# Mutating a minibinder against a Bacteroidota acyl-CoA thioesterase

The starting design is a 94-residue minibinder that lays its first strand alongside a strand of the target, an acyl-CoA thioesterase from Bacteroidota.

Target sequence: MNKMGEKATDLICEKELNIRFSDTDAMGIVWHGNYIKYMEDGREAWGLEHGLGYMDIYKNKLFTPIVETHLSHKRTLKFGDTAIVKTRYIDSPAAKLIYEYEIYRKSDGALVLKGRTVQVYTDYQENLMLNIPECVREWKQKKGLL

Starting binder sequence: DLDYEVTILNFPRQGKAPGVQIIIVSRPDAEVNEDEKEQAKKDVKKQLKEVKKENPEISDARVKQILDYADSQIDKLKSVMAVSVSASDSYFSN

Binder Tyr4, Val6, Ile8 and Asn10 form backbone hydrogen bonds with target His73, Leu71, Thr69 and Val67, respectively. Salt bridges flank this pairing, joining binder Asp1 to target Arg75 and binder Arg13 to target Glu126. From the binder's second helix, Tyr69 reaches target Glu68.

All structures and binding changes here are computed from modelled interfaces, not measured. Each candidate adds mutations to the current lead, the best design so far, and is compared with it.

## 1. What does p.Asn10Gln do in the first strand?

Binder Asn10 pairs with target Val67 and also hydrogen-bonds to the backbone of target Ile66. With glutamine, predicted affinity is about the same, and the starting design remains the lead. The longer amide keeps the Val67 contacts but loses the Ile66 bond, and binder Arg13 loses its salt bridge. Neither lost interaction seems essential here.

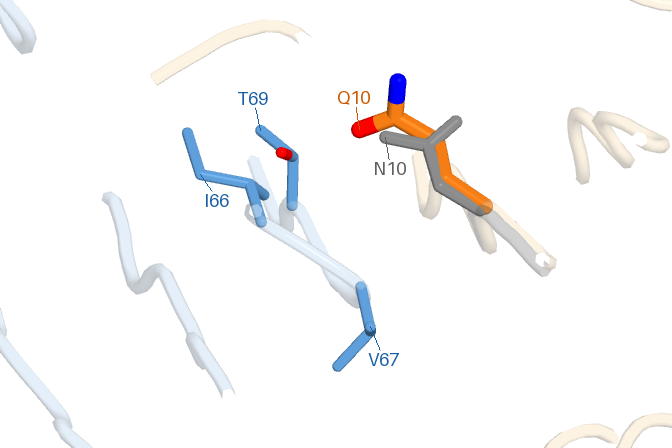
The p.Asn10Gln mutation near target Ile66, Val67 and Thr69, with the old side chain gray, the new one orange and target residues blue. These views use one predicted model apiece and draw its polar contacts as dashes; a bond that most other predictions lack is treated as absent in the text.

## 2. How does p.Asp3Ala affect the N-terminal loop?

Binder Asp3 only grazes target His73. Replacing it is predicted to impair binding, so aspartate stays. Alanine grazes the same residue, and the contacts do not explain the loss. Possibly the negative charge suits the nearby target Lys74 and Arg75.

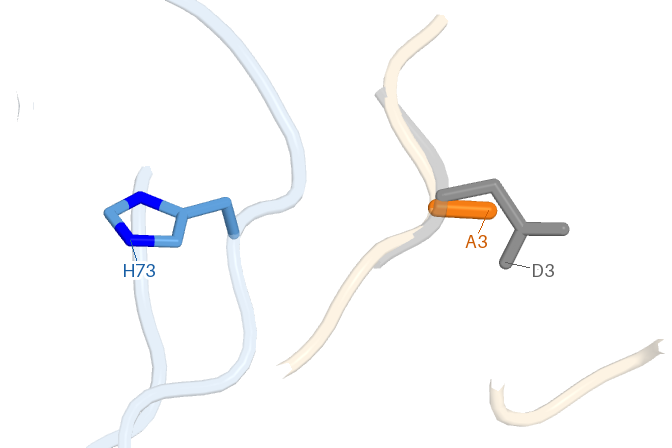
The p.Asp3Ala mutation beside target His73.

## 3. What follows from p.Leu2Phe + p.Gln47Ala?

Binder Leu2 rests against target His73, Lys74 and Arg75, with a backbone hydrogen bond to Lys74. Gln47, in the binder's first helix, has no consistent target contact. Predicted affinity is far lower, and both mutations are dropped. The complex can no longer be modelled reliably, leaving no new contacts to interpret. A rigid ring may fit poorly at position 2, but an effect of Ala47 on the binder itself cannot be excluded.

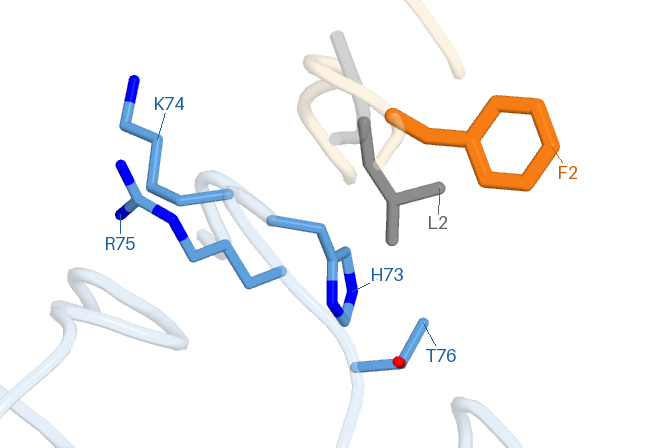
The p.Leu2Phe mutation with target His73, Lys74, Arg75 and Thr76.

## 4. What comes of adding a hydroxyl with p.Phe92Tyr?

Phe92, in the binder's C-terminal loop, brushes target Pro65 and Ile66. Predicted binding is essentially unchanged, and the lead keeps phenylalanine. Tyrosine lies against target Glu126 instead, apparently exchanging one modest contact for another.

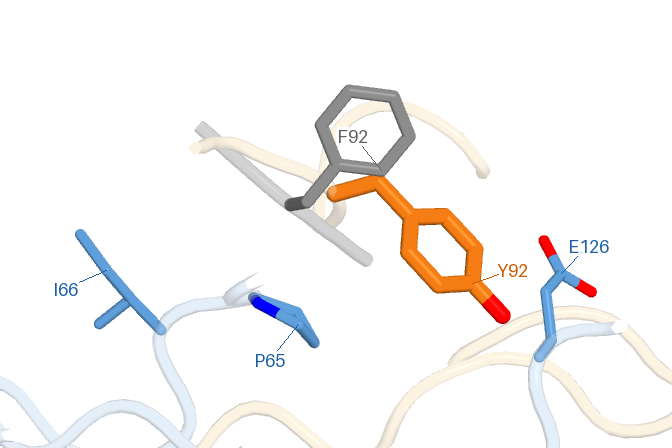
The p.Phe92Tyr mutation among target Pro65, Ile66 and Glu126.

## 5. What happens when p.Leu9Lys introduces a positive charge?

Binder Leu9 leans on target Glu68 from the first strand. The mutation leaves predicted affinity about level and is not carried forward. Lysine keeps that contact and adds a salt bridge, but binder Tyr69 loses its hydrogen bond to the same glutamate. The two side chains may be competing for one partner.

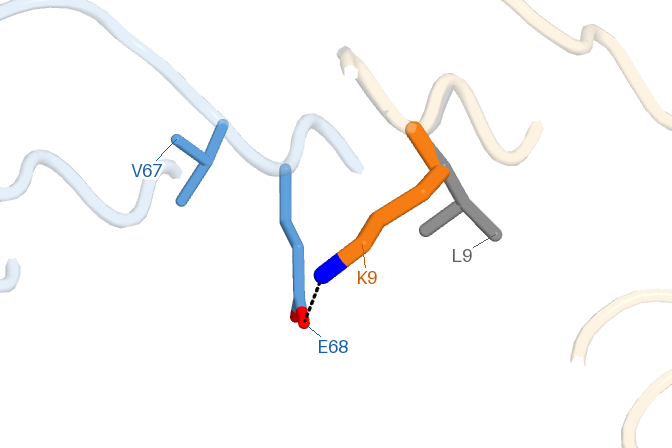
The p.Leu9Lys mutation beside target Val67 and Glu68.

## 6. How does the binder fare with p.Gln73His + p.Tyr91Val?

Gln73, in the binder's second helix, lightly touches target Glu68 and His70, while binder Tyr91 rests on target Glu126. Together the mutations are predicted to improve binding, and this candidate becomes the current lead.

The binder's new His73 sits against target Glu68 and hydrogen-bonds to it, whereas Val91 only skims target Pro65 and Glu126. A ring that donates a hydrogen bond suits a carboxylate, making histidine a plausible source of the gain, though neither mutation is tested alone.

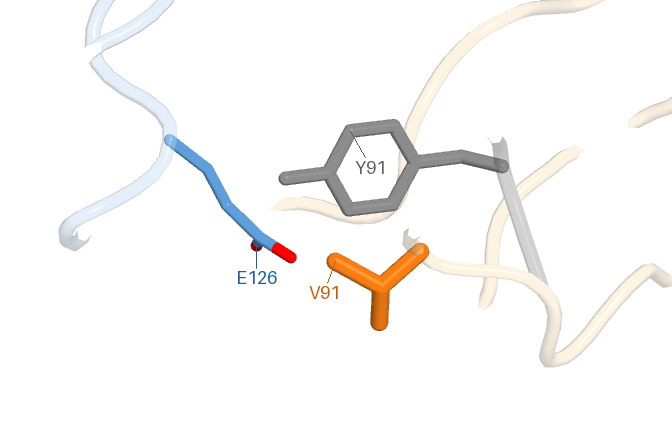
The p.Tyr91Val mutation near target Glu126, with the old binder superimposed on the new pose.

## 7. What is the effect of p.Leu9Gln + p.Tyr69Leu?

Binder Leu9 and Tyr69 both contact target Glu68, the tyrosine through a hydrogen bond as well. Predicted affinity is lower, so the lead stands.

Gln9 merely brushes target Val67, Leu69 has no lasting target contact, and binder His73 also lets go of Glu68. At target His70, binder Glu5 gains a contact as binder Thr7 loses one. Leaving Glu68 without its partners is the likely cost, although the two mutations cannot be separated.

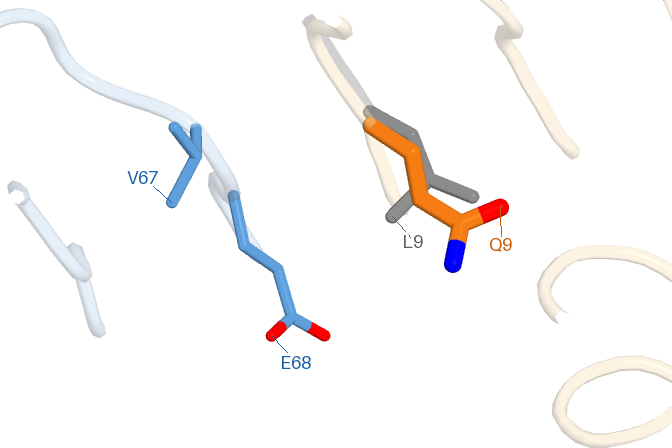
The p.Leu9Gln mutation beside target Val67 and Glu68.

## 8. What does p.Leu2Val + p.Ser93Arg do at the two ends of the chain?

Binder Leu2 lies along target His73, Lys74 and Arg75, and in the current lead binder Ser93 touches target Ile66. The pair makes little difference to predicted binding and is set aside.

The shorter valine keeps His73 and Lys74, backbone bond included, but no longer reaches Arg75. Arg93 just grazes target Thr64 and Pro65. A new salt bridge from binder Asp3 to target Lys74 may offset the lost packing.

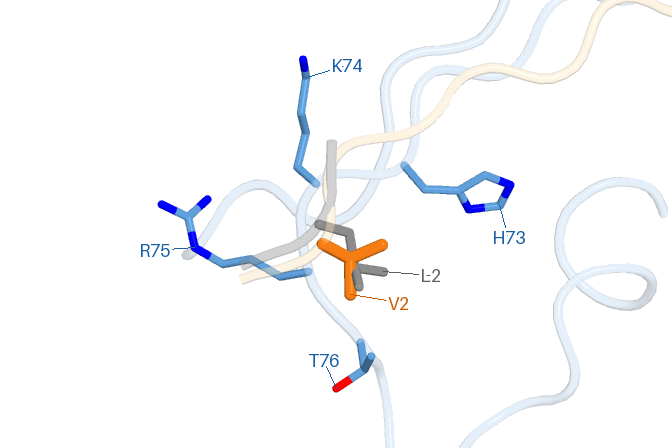
The p.Leu2Val mutation with target His73, Lys74, Arg75 and Thr76.

## 9. What does p.Pro12Leu change in the loop after the first strand?

Binder Pro12 has no persistent contact with the target. With leucine, predicted affinity is higher, and the mutation joins the current lead.

Leu12 settles against target Pro65, while at the far end of the strand binder Leu2 gains contact with target Thr76. The longer hydrophobic side chain probably helps by covering the nonpolar ring of Pro65. Removing the binder's proline may also let the loop adjust.

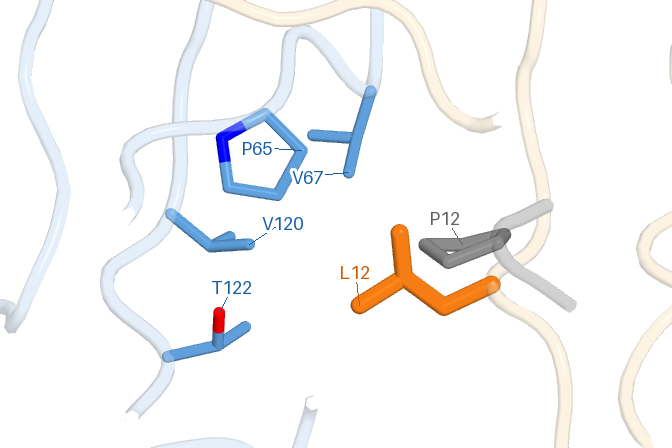
The p.Pro12Leu mutation with target Pro65, Val67, Val120 and Thr122.

## 10. What does shortening a side chain through p.Val91Ala do?

In the current lead, binder Val91 rests against target Pro65. Predicted affinity hardly moves, and valine is retained. Alanine makes only glancing contact with Pro65, which suggests that valine's packing contributes little.

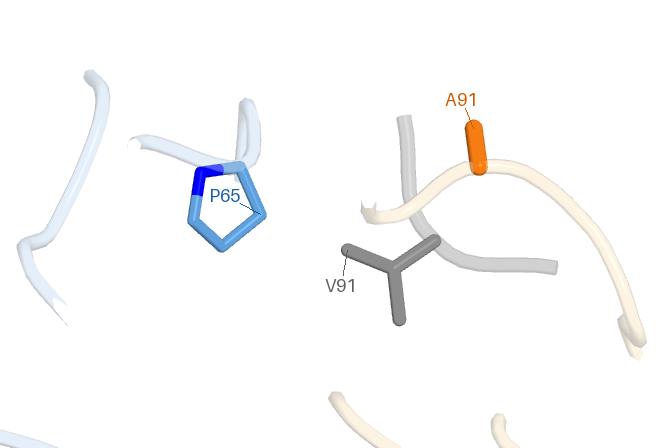
The p.Val91Ala mutation beside target Pro65.

## 11. How does the C-terminus respond to p.Asn94Tyr?

The binder's last residue, Asn94, contacts target Tyr54 and hydrogen-bonds through its backbone to target Arg43. Binding is predicted to stay much the same, so the lead is unchanged. Tyrosine loses the Arg43 bond and only skims target Tyr54, Thr64 and Pro65. The chain end may be mobile enough that these contacts count for little.

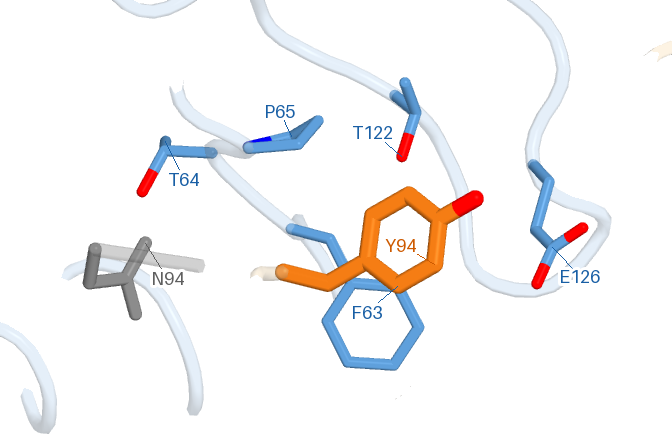
The p.Asn94Tyr mutation with target Phe63, Thr64, Pro65, Thr122 and Glu126, with the old binder superimposed on the new pose.

## 12. What does p.Tyr69Lys + p.Lys76Leu do in the second helix?

Binder Tyr69 touches and hydrogen-bonds to target Glu68, while binder Lys76 has no regular target contact. This candidate's predicted affinity is similar to the lead's, and it is not adopted.

Lys69 forms a salt bridge with Glu68 but also approaches the like-charged target Lys96. Leu76 stays out of contact. Lysine appears able to replace tyrosine as a polar partner, with repulsion perhaps cancelling any benefit.

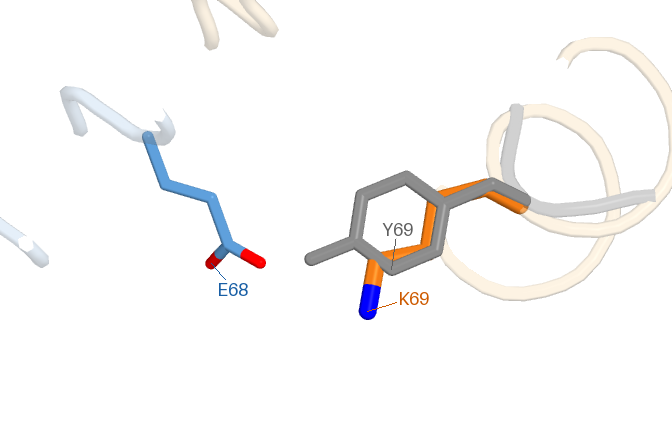
The p.Tyr69Lys mutation beside target Glu68.

## 13. What results from p.Asp3Gly + p.Arg13Trp?

Binder Asp3 lightly touches target His73, and binder Arg13 forms a salt bridge with target Glu126. The combination is predicted to impair binding and is discarded.

Gly3 gains a backbone hydrogen bond to target His73, but the uncharged Trp13 only brushes Glu126. Either mutation could be responsible. However, candidate 1 loses the same salt bridge without a clear penalty and candidate 2 suffers from replacing Asp3 alone, so the missing aspartate is a reasonable suspect.

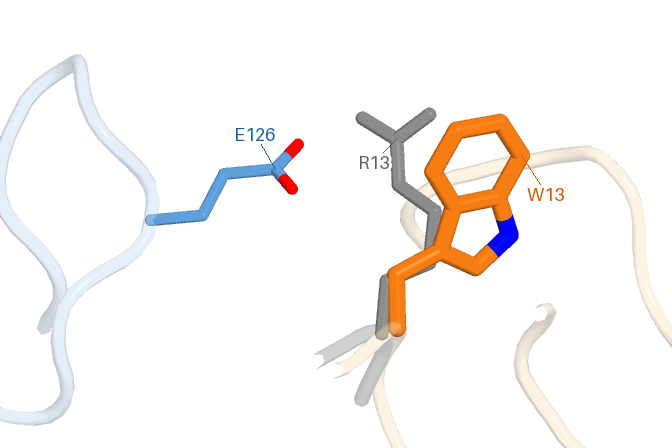
The p.Arg13Trp mutation beside target Glu126.

## 14. How does the interface take p.Asn10Val + p.Tyr69Ile?

Binder Asn10 pairs with target Val67 and hydrogen-bonds to the Ile66 backbone, while binder Tyr69 bonds to target Glu68. With both replaced, predicted affinity is lower, and the lead is kept.

Val10 preserves the strand pairing but loses the Ile66 bond, and Ile69 disengages from the target. Binder Leu2 also loses target Arg75, while binder Asp3, Glu5 and Leu12 gain contacts with target Lys74, Ser72 and Val67, respectively. Since candidate 1 tolerates losing the Ile66 bond, position 69 is the likelier cause, though it is not isolated.

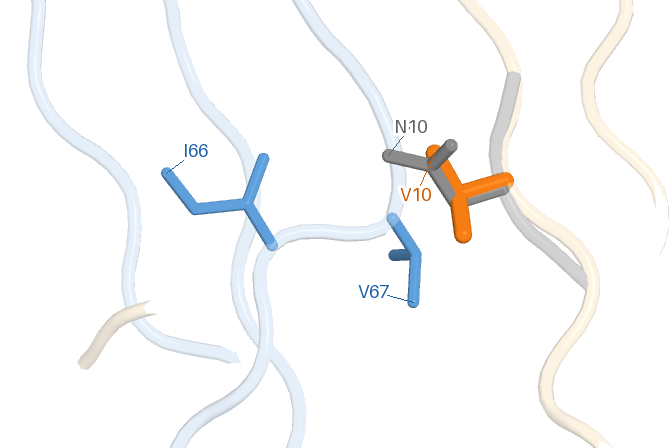
The p.Asn10Val mutation beside target Ile66 and Val67.

## 15. What difference does p.Leu12Ile + p.Val91Ile make?

Binder Leu12 and Val91 both lie against target Pro65. No clear change in binding is predicted, and neither mutation is kept. Ile12 maintains the Pro65 contact, while Ile91 shifts toward target Phe63 and Glu126. Position 12 seems to accept either branched hydrophobic side chain.

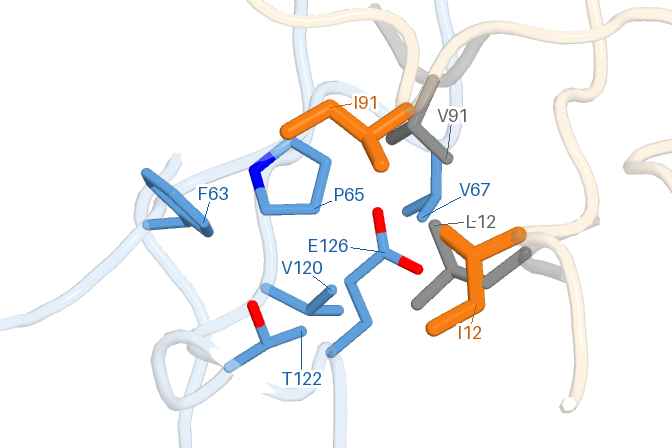
The p.Leu12Ile and p.Val91Ile mutations with target Phe63, Pro65, Val67, Val120, Thr122 and Glu126.

## 16. What does p.Val91Tyr + p.Ser93Asn do to the C-terminal loop?

Binder Val91 contacts target Pro65, and binder Ser93 only skims target Thr64, Pro65 and Ile66. Predicted affinity is higher, making this candidate the current lead.

Tyr91, the starting residue restored, now lies against target Phe63, Pro65, Thr122 and Glu126 and hydrogen-bonds to Thr122. Asn93 meets Phe63 and bonds to the backbone of target Thr64. The loop seems better anchored by this mix of aromatic packing and hydrogen bonds. Tyr91 reaches more of the target than it does at the start, so its surroundings probably matter, and neither mutation can take sole credit.

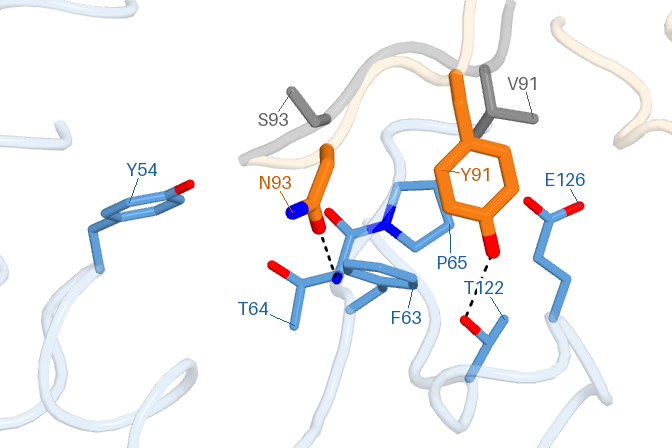
The p.Val91Tyr and p.Ser93Asn mutations with target Tyr54, Phe63, Thr64, Pro65, Thr122 and Glu126.

## What this target wants from a binder

Candidate 16 is the best design overall, with a confidently modelled interface and predicted affinity far higher than the starting design's. Its net changes are p.Pro12Leu + p.Gln73His + p.Ser93Asn.

Final binder sequence: DLDYEVTILNFLRQGKAPGVQIIIVSRPDAEVNEDEKEQAKKDVKKQLKEVKKENPEISDARVKQILDYADSHIDKLKSVMAVSVSASDSYFNN

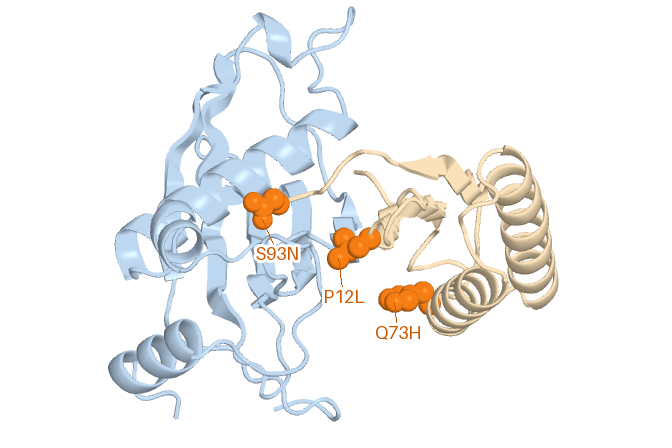
The final complex, with the target pale blue, the binder pale orange and side chains that differ from the start as orange spheres.

The predictions favor a binder strand that pairs with target Val67 through His73, using the backbone of binder positions 4, 6, 8 and 10. At one end, they favor a medium aliphatic side chain at binder position 2 and aspartate at 3. At the other, they favor leucine or isoleucine at 12, covering target Pro65.

Target Glu68 appears to want polar partners: tyrosine or lysine at binder position 69 and histidine at 73, with Leu9 alongside. In the binder's tail, Tyr91 with Asn93 is the preferred combination, engaging target Phe63, Thr64, Pro65 and Thr122.

The clearest thing to avoid is alanine in place of binder Asp3. The predictions also caution against aliphatic residues at binder position 69 and phenylalanine at 2, although those warnings rest on paired mutations.